A tyrosine on one helix of the target, a MerR family transcriptional regulator from Lactobacillaceae, marked this site, with an arginine about a turn further along. The binder was an antibody Fv. All structures and binding outcomes described here came from computation, and none was measured.

Target sequence: MMNIAQVSEKFDITKETLRYWERSGLLPTIPRNESGYRDYGEYELNWIFFIQAMRKAGVSIEALVEFVELYRLKTDTRAAQKQLLVEQRDKLEQQKREIEKTLNYLNYKLDNFENHVLNYEIEKLHYKIDKKDQ

Starting design: VH: EVQLVQSGAEVKKPGASVKVSCKASGYTFTDHAIHWVRQAPGQGLEWIGGILPLIGLTIYRRKFQGRVTMTADTSTSTVYMELSSLRSEDTAVYYCAREQEDAFRYWGQGTLVTVSS VL: DVQVTQSPSSLSASVGDRVTITCRSSQSFTDGDTYSYFSWYLHKPGKAPQLLIYETSKRASGVPDRFSGSGSGTDFTLTISSLQPEDFATYYCMQMGYRTNTFGQGTKVEIK

Predicted starting complex, target first:
Amino acid sequence: MMNIAQVSEKFDITKETLRYWERSGLLPTIPRNESGYRDYGEYELNWIFFIQAMRKAGVSIEALVEFVELYRLKTDTRAAQKQLLVEQRDKLEQQKREIEKTLNYLNYKLDNFENHVLNYEIEKLHYKIDKKDQ
Amino acid sequence: EVQLVQSGAEVKKPGASVKVSCKASGYTFTDHAIHWVRQAPGQGLEWIGGILPLIGLTIYRRKFQGRVTMTADTSTSTVYMELSSLRSEDTAVYYCAREQEDAFRYWGQGTLVTVSS
Amino acid sequence: DVQVTQSPSSLSASVGDRVTITCRSSQSFTDGDTYSYFSWYLHKPGKAPQLLIYETSKRASGVPDRFSGSGSGTDFTLTISSLQPEDFATYYCMQMGYRTNTFGQGTKVEIK
């Protein structure tokens, strides 16, 4: 069990960010102890870790809030939860393909950079050299 | 010292949009949510919504959902609130406020938005 | 759909009087899903609101000892133990909850 100051230090997330994440629906409601202070257990810490990981992977905030809302429901929403994750994975795979395409183009330009310049310079010098031979 | 400085008064016609700015200084801009609160003439304070600039995470009062958009520009430490499809009842003083410890500790000076024909 | 009912809507008082203002949240917050923290604000015409009390009972920096907050569950109270001339203003409570924040309708404290 950890208080908000300890969680803030553990995850390198400010206390104000943690409060707002809870209130905005990005985190589930955090239980309070007898004194009314937030009391984070393993379940809550796993949620924070999950949210950080998904943010780093580029999953949209809107999708994460929806995922948390589905989990707050008392009914079985596992199929809907899975579909949201599939949709996010598919978006990331599409983005990966676009990045790879751009990277391949850049690599092509870099691989041919010196050859293009050298060939162009040789062609110009060769033309001038041939004229002088005459 | 924490300061929130808002853009100047606006006069708009019904159906238009208004965009009010709130420039923050004196703290790490991305560390605190900024909220918008308004007061119409003769009325009390009304919360509109908030944004956490770090990741652009917004919450909007249900009554404003679909008409309000909040954005943050970290390069200028400025939050914007845009309210569309304006009506005469949207005439109010609009305040930005910085959240701290589950309360609105620092407030901007207010921006009067008047919606009239 | 959260409502916060603040009472009274107005009151007249003299310097030195004890003033009590109450707020009650709607039943949707009595289901155990929300924080019980309230904050209280002072608002004068032409000025921005000023935080007085946060987390139900903690005074904000610079707020005099005559202001106190209390409450639990759905019922919350702001007390001014000895009203001063600068305290004539409109007071608002606010409850922060899940994805929503709600102000009471305000209490105007006027000089008698």
């Amino acid at each position: 069990m950890m208080n908000i100051a300890q969680v803030s230090e553990k995850f390198d997330i400010t206390k104000e960010t943690l409060r707002y994440w809870e209130r905005s629906g990005l985190l589930p409601t955090i239980p309070r102890n007898e004194s009314g202070y937030r009391d984070y257990g393993e379940y809550e810490l796993n949620w924070i870790f999950f949210i950080q990981a998904m943010r780093k992977a580029g999953v949209s905030i809107e999708a994460l809030v929806e995922f948390v809302e589905l989990y707050r429901l008392k009914t079985d929403t596992r199929a809907a939860q899975k579909q949201l994750l599939v949709e996010q994975r598919d978006k990331l795979e599409q983005q990966k393909r676009e990045i790879e395409k751009t990277l391949n183009y850049l690599n092509y330009k870099l691989d041919n950079f010196e050859n293009h310049v050298l060939n162009y310079e040789i062609e110009k010098l060769h033309y001038k050299i041939d004229k002088k031979d005459q | 010292e924490v300061q929130l400085v808002q853009s100047g008064a606006e006069v708009k016609k019904p159906g238009a949009s208004v965009k009010v700015s709130c420039k923050a200084s004196g703290y790490t801009f991305t560390d605190h949510a900024i909220h918008w609160v308004r007061q119409a003439p003769g009325q009390g304070l009304e919360w509109i919504g908030g944004i956490l600039p770090l990741i652009g995470l917004t919450i909007y009062r249900r009554k404003f959902q679909g008409r309000v958009t909040m954005t943050a520009d970290t390069s200028t430490s400025t939050v914007y609130m845009e309210l569309s499809s304006l009506r005469s009842e949207d005439t109010a003083v609009y305040y930005c406020a910085r959240e701290q410890e589950d309360a609105f500790r620092y407030w901007g000076q207010g921006t009067l938005v008047t919606v009239s024909s | 759909d959260v409502q916060v009912t603040q009472s009274p809507s107005s009151l007249s008082a003299s310097v030195g009087d004890r003033v009590t203002i109450t707020c009650r949240s709607s039943q949707s917050f009595t289901d155990g899903d929300t924080y019980s923290y309230f904050s209280w604000y002072l608002h004068k015409p032409g000025k921005a609101p000023q935080l007085l009390i946060y987390e139900t009972s903690k005074r904000a920096s610079g707020v005099p000892d005559r202001f106190s907050g209390s409450g639990s569950g759905t019922d919350f109270t702001l007390t001014i133990s000895s009203l001063q001339p600068e305290d004539f203003a409109t007071y608002y409570c606010m409850q922060m909850g899940y994805r929503t924040n709600t102000f009471g309708q305000g209490t105007k404290v006027e000089i008698k």

Numbering runs sequentially along each chain. Binder residues carry VH or VL, and residues without a chain label belong to the target. At the start, CDR-H2 gathered around the tyrosine, Tyr20, while CDR-H3 and the VL loops met the arginine, Arg23. Each trial was built on and compared with the working design, the best one up to that point.

## Trial 1: VH Ile59Ser

VH Ile59Ser, in CDR-H2, ranked lower than the starting design and was dropped. The isoleucine had rested against Tyr20 and Ser24, whereas serine only grazed Tyr20. The small polar side chain probably left too much of the aromatic ring uncovered.

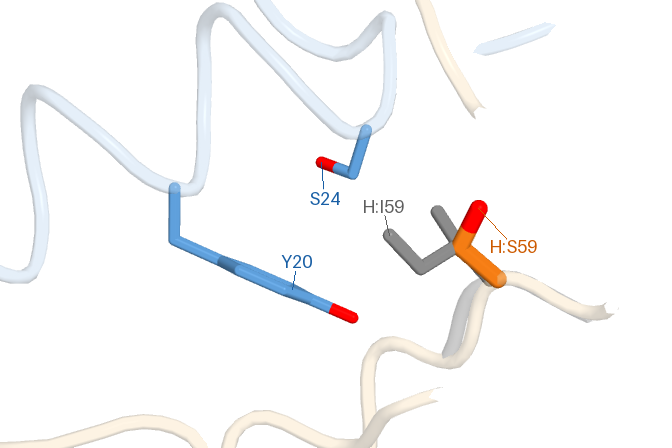
VH Ile59Ser beside Tyr20 and Ser24, with the old side chain in gray, the new one in orange and target residues in blue. The close-ups each come from a single predicted structure, whose polar contacts are dashed; the discussion ignores those that don't recur across predictions.

## Trial 2: VH Gln100Lys

The CDR-H3 edit VH Gln100Lys scored about level with the working design and was not kept. Glutamine had packed against Glu16, but lysine hardly reached it despite the complementary charge. Nearby, VH Asp102 lost its salt bridge to Arg38, which hydrogen-bonded to VL Tyr37 instead.

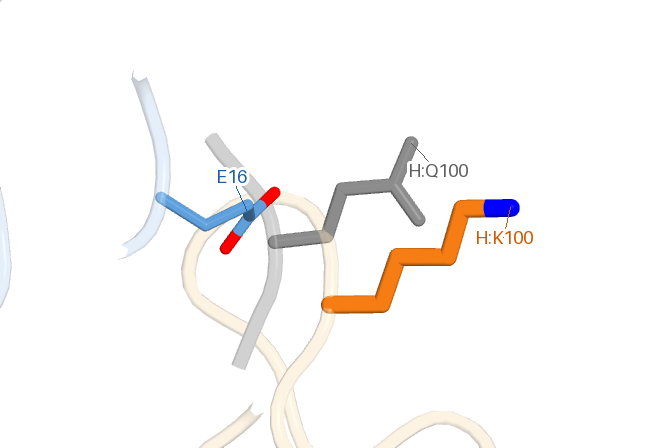
VH Gln100Lys with target Glu16.

## Trial 3: VL Tyr98Gln

VL Tyr98Gln, in CDR-L3, left the ranking about the same and was set aside. Tyrosine had lain against Gly25 and Arg72. Glutamine kept the Gly25 contact and hydrogen-bonded to the Glu22 backbone, while the VL Gly97 backbone gained a bond to Arg23. These polar contacts may have made up for the missing ring.

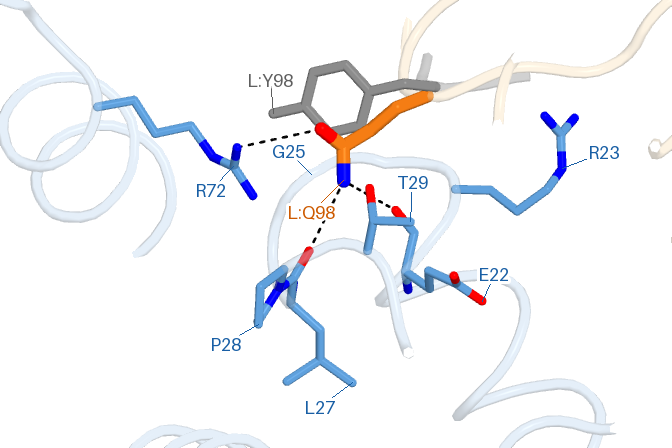
VL Tyr98Gln among Glu22, Arg23, Gly25 and Arg72.

## Trial 4: VH Gln100Glu, VL Arg99Lys

Pairing VH Gln100Glu with VL Arg99Lys in CDR-L3 gave a near tie, so the working design stood. The glutamate made only slight contact with the similarly charged Glu16. Lysine lost arginine's hydrogen bond to the Ser24 backbone but preserved the packing against Ser24, the main-chain bond with Arg23 and the salt bridge to Glu69.

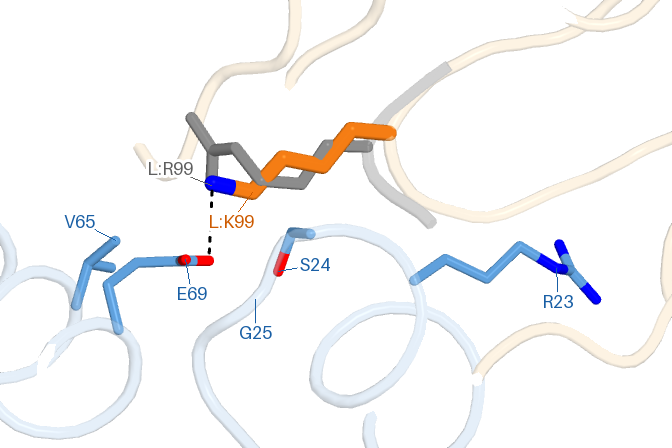
VL Arg99Lys with Arg23, Ser24 and Glu69.

## Trial 5: VH His32Tyr, VL Asn101Trp

VH His32Tyr in CDR-H1 and VL Asn101Trp in CDR-L3 together ranked alongside the working design, and neither was retained. Tyrosine leaned on Glu16 as histidine had, and tryptophan packed against Arg23, which asparagine had only brushed. VH Glu99, however, lost both its salt bridge to Arg23 and its unfavorable closeness to Glu16, and VH Ile59 came off Tyr20. Gains and losses may have cancelled.

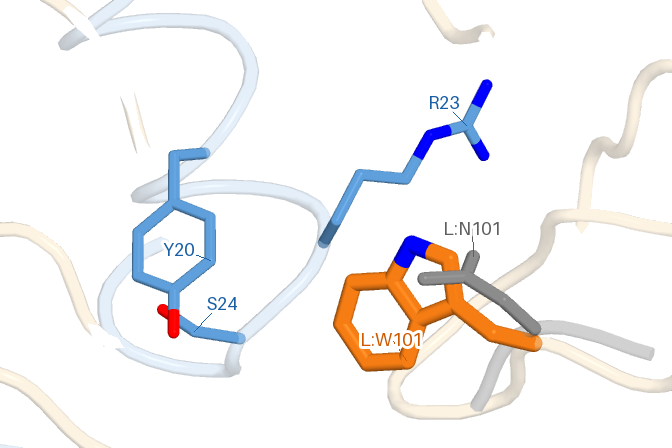
VL Asn101Trp near Tyr20, Arg23 and Ser24.

## Trial 6: VH Asp102Glu

VH Asp102Glu, in CDR-H3, outperformed the working design in silico and was carried forward. Aspartate had already formed salt bridges with Arg23 and Arg38. Glutamate kept these and added packing against Arg19 and Arg23. Its extra methylene probably let the same charge settle more snugly among the arginines.

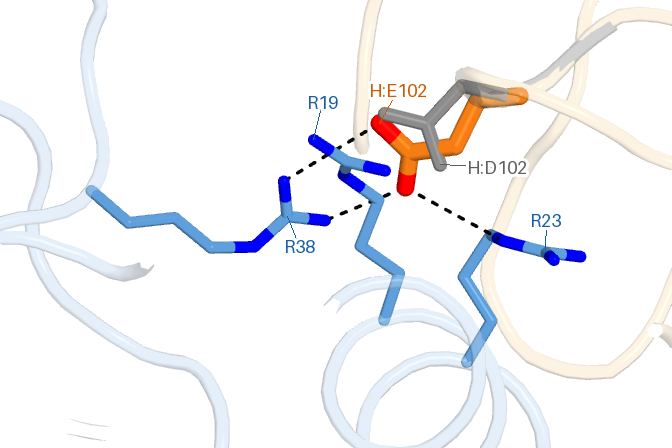
VH Asp102Glu with Arg19, Arg23 and Arg38.

## Trial 7: VH Ile55Val, VL Tyr37Ser

With VH Ile55Val in CDR-H2 and VL Tyr37Ser in CDR-L1, the variant ranked higher, and both edits joined the working design. Valine stayed against Arg55 and Ile61 of the target but gave up isoleucine's contact with Trp21. The tyrosine had by then only skimmed Arg32 and Arg38, and serine made no lasting contact. These contacts did not explain the gain, and neither edit was tested alone.

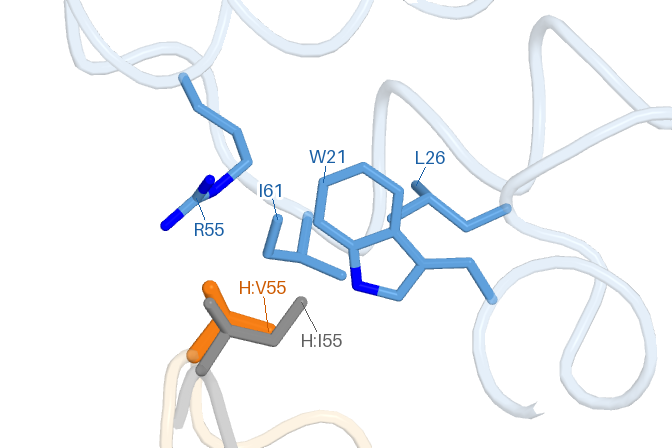
VH Ile55Val beside target Trp21, Arg55 and Ile61.

## Trial 8: VH Thr58Ile

The ranking hardly moved with VH Thr58Ile in CDR-H2, and threonine stayed. Both residues made only glancing contact with Tyr20, so the more hydrophobic side chain apparently had little target surface to cover.

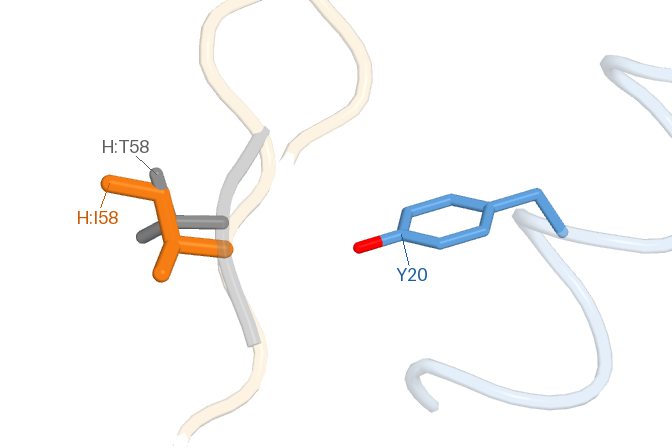
VH Thr58Ile next to Tyr20.

## Trial 9: VH Ala33Phe, VH Ile59Ser

VH Ala33Phe in CDR-H1, combined with VH Ile59Ser, scored far below the working design and was discarded. Both original residues had packed against Tyr20, the isoleucine against Ser24 as well, and the variant could not be placed reliably on the target. The serine had already lowered the ranking by itself in trial 1. A phenyl ring in place of a methyl group may also have crowded Tyr20, though that edit was never isolated.

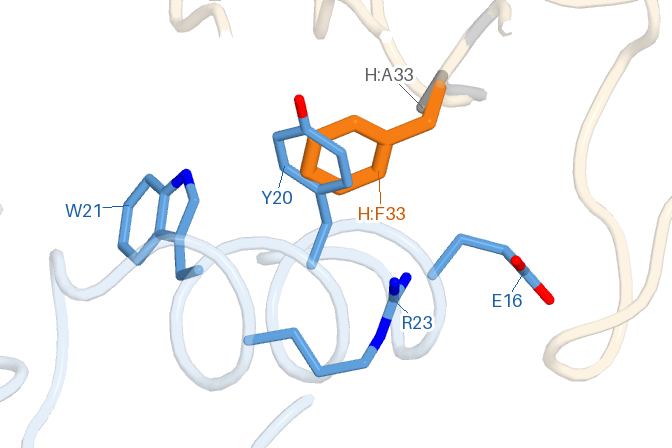
VH Ala33Phe laid onto the earlier design's pose, with Glu16, Tyr20, Trp21 and Arg23.

## Trial 10: VH Asp31Thr, VH Gly50Val, VH Gln100Trp

VH Asp31Thr, VH Gly50Val and VH Gln100Trp, one in each VH CDR, together ranked far lower and were rejected. Beforehand, the aspartate had touched Thr14, the glycine backbone had hydrogen-bonded to Tyr20, and the glutamine had grazed Glu16. No dependable model of the new complex emerged. A branched valine might not fit so close to Tyr20, but any of the edits could have contributed.

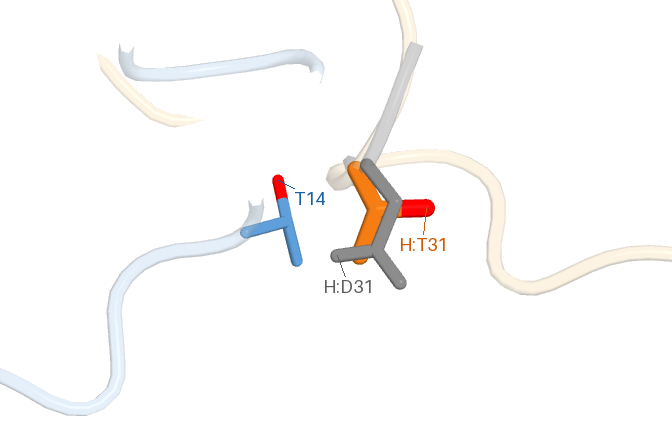
VH Asp31Thr overlaid on the earlier design's pose, beside Thr14.

## Trial 11: VL Gly32Ser, VL Tyr35Phe, VL Arg99Lys

The CDR-L1 edits VL Gly32Ser and VL Tyr35Phe, made with VL Arg99Lys, scored on a par with the working design and were not adopted. Serine brushed Thr29, where glycine had made no stable contact. Phenylalanine kept tyrosine's packing against Arg23, Arg32 and Arg38 but, lacking the hydroxyl, lost the hydrogen bond to Arg38. Lysine traded the bond to the Ser24 backbone for a Glu69 salt bridge, which arginine did not make in this working design.

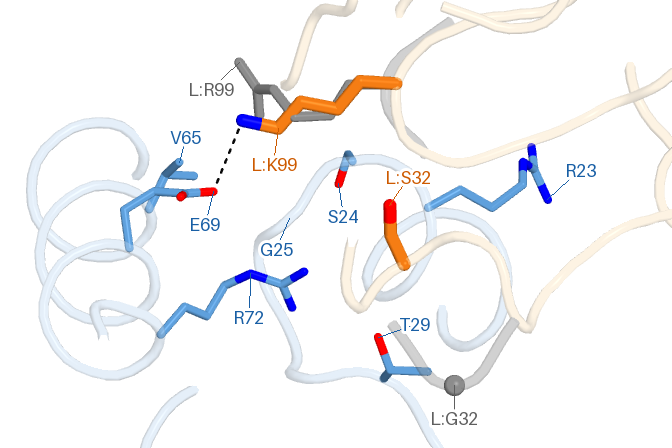
VL Arg99Lys and VL Gly32Ser with Arg23, Ser24, Thr29 and Glu69.

## Trial 12: VL Tyr98Gly

VL Tyr98Gly underperformed in silico by a wide margin, and tyrosine was retained. In the working design it had covered Gly25 and Arg72 and hydrogen-bonded to Glu69. Glycine held no contact, and neighboring VL Arg99 lost its main-chain bond with Arg23. Since glutamine had been tolerated here, the position probably needed a substantial side chain, aromatic or not, to meet Gly25 and steady the loop.

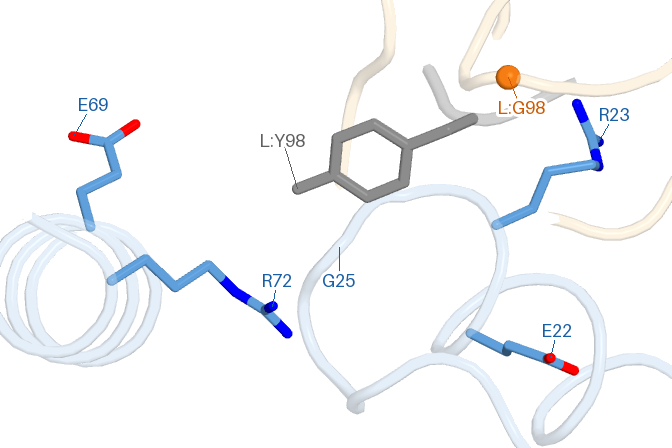
VL Tyr98Gly with Arg23, Gly25, Glu69 and Arg72.

## Trial 13: VH Asp31Glu

VH Asp31Glu, in CDR-H1, ranked about even with the working design and was left out. Either acid rested against Thr14, and the longer one found no additional partner.

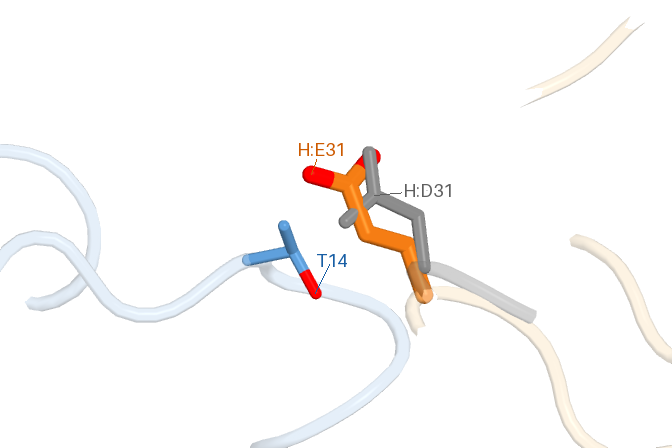
VH Asp31Glu beside Thr14.

## Trial 14: VH Asp31Gly, VL Arg99His

A variant carrying VH Asp31Gly and VL Arg99His scored far below the working design and went no further. Aspartate's packing against Thr14 gave way to faint contacts with Thr14, Glu16 and Thr17. Histidine kept the main-chain bond with Arg23 and still lay against Ser24, but lost the hydrogen bond to its backbone. Lysine variants had lost that bond without penalty, though they had a salt bridge to Glu69. The cost could have come from histidine's shorter reach and weaker charge, a looser CDR-H1, or both.

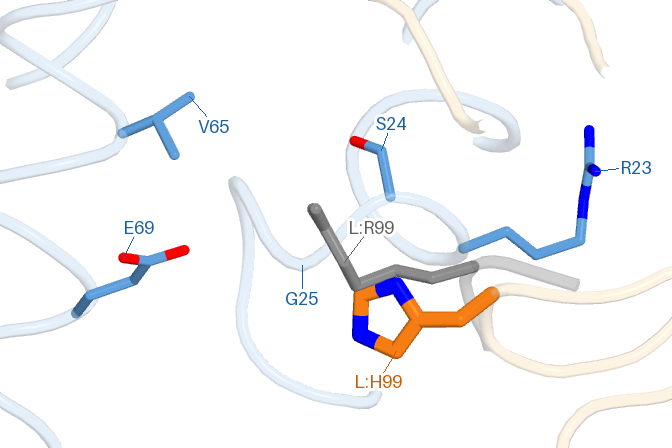
VL Arg99His near Arg23, Ser24 and Glu69.

## Trial 15: VH Ile59Tyr, VL Gly32Tyr, VL Met96Asp

Together, VH Ile59Tyr, VL Gly32Tyr and the CDR-L3 edit VL Met96Asp ranked far lower, leaving the working design unchanged. VH Tyr59 preserved the packing against Tyr20 and Ser24 and added a hydrogen bond to Arg23, while VL Tyr32 just reached Thr29. Aspartate lay against Arg23 as methionine had and formed a salt bridge with it, but VH Glu102 lost its own bridge to that arginine. Competition for Arg23 or the cost of burying a charge may have outweighed the new contacts, although no single edit could be blamed.

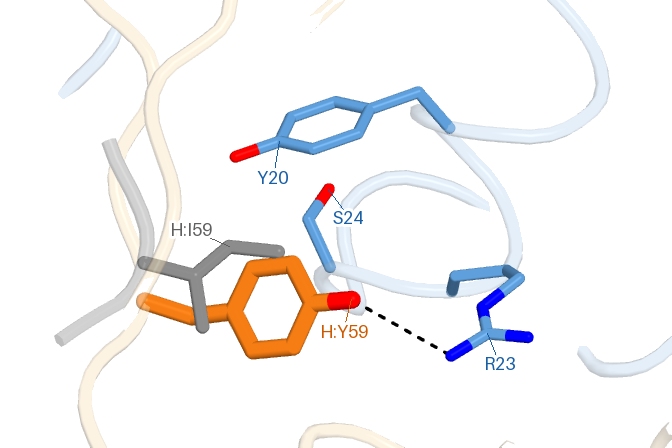
VH Ile59Tyr with Tyr20, Arg23 and Ser24.

## Trial 16: VH Leu57Asp

VH Leu57Asp, in CDR-H2, underperformed the working design in silico and was dropped. Leucine had nestled among Tyr20, Ser24, Leu26 and Ile61. Aspartate kept the backbone hydrogen bond to Tyr20, still touched Tyr20 and Ile61, and bonded to Ser24, but no longer reached Leu26. The new bond probably could not repay the cost of placing a carboxylate in a largely nonpolar patch.

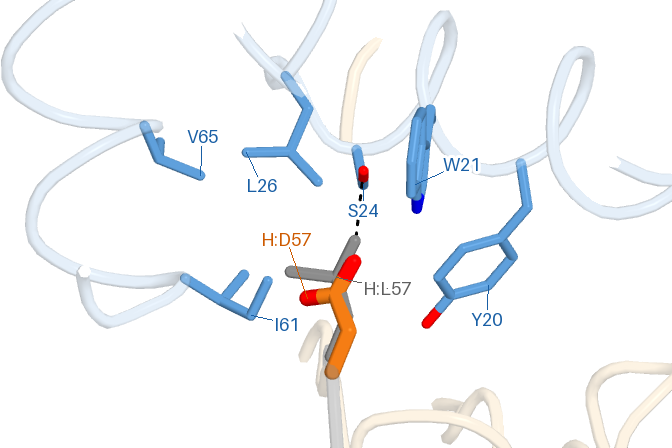
VH Leu57Asp among Tyr20, Ser24, Leu26 and Ile61.

## Trial 17: VH Val55Asp, VH Glu101Asp, VL Thr34Gly

The combination of VH Val55Asp in CDR-H2, VH Glu101Asp in CDR-H3 and VL Thr34Gly in CDR-L1 scored above the working design and replaced it. VH Asp55 kept valine's contact with Ile61, lost the packing against target Arg55 and hydrogen-bonded to Trp21. VH Asp101 retained the backbone bond to Glu16 and gained a salt bridge with Arg19, though its charge now sat close to that of Glu16. VL position 34 had no persistent contact before or after. The new polar pairings plausibly helped, but their contributions were not separated.

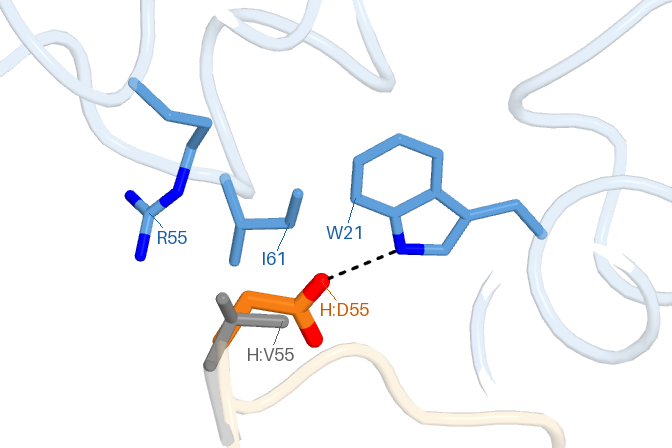
VH Val55Asp beside target Trp21, Arg55 and Ile61.

## The resulting design

The design from trial 17 was the best overall and ranked far higher than the start, with a predicted interface of moderate confidence. It carried VH Ile55Asp (by way of valine), VH Glu101Asp, VH Asp102Glu, VL Thr34Gly and VL Tyr37Ser.

Final design: VH: EVQLVQSGAEVKKPGASVKVSCKASGYTFTDHAIHWVRQAPGQGLEWIGGILPLDGLTIYRRKFQGRVTMTADTSTSTVYMELSSLRSEDTAVYYCAREQDEAFRYWGQGTLVTVSS VL: DVQVTQSPSSLSASVGDRVTITCRSSQSFTDGDGYSSFSWYLHKPGKAPQLLIYETSKRASGVPDRFSGSGSGTDFTLTISSLQPEDFATYYCMQMGYRTNTFGQGTKVEIK

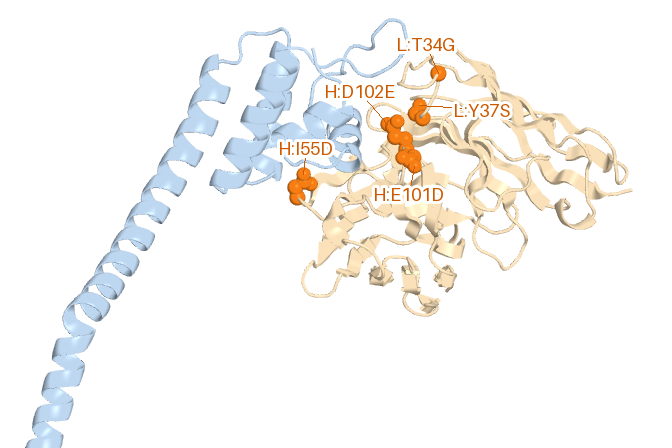
The whole final complex, with the target in pale blue, the binder in pale orange and side chains that differ from the start as orange spheres.

## What the predictions favored

Around Tyr20, the predictions favored nonpolar packing from VH Ala33, VH Leu52, VH Leu57 and VH Ile59, plus a backbone hydrogen bond from VH Gly50. A polar side chain was accommodated at VH position 55, where aspartate could bond to Trp21.

Opposite Arg19, Arg23 and Arg38, they favored an acidic CDR-H3 built on VH Glu99, VH Asp101 and VH Glu102. Length mattered as well as charge: glutamate at VH position 102 was the only edit shown to raise the ranking on its own. In CDR-L3, the favored arrangement had VL Met96 against Arg23, tyrosine or glutamine at VL position 98 over Gly25, and arginine or lysine at VL position 99, bonded through its main chain to Arg23.

For predicted binding, the clearest things to avoid were aspartate at VH position 57, serine at VH position 59 and glycine at VL position 98. Larger residues at VH positions 33 and 50, histidine at VL position 99 and a competing acid at VL position 96 were also suspect, though each appeared only alongside other edits.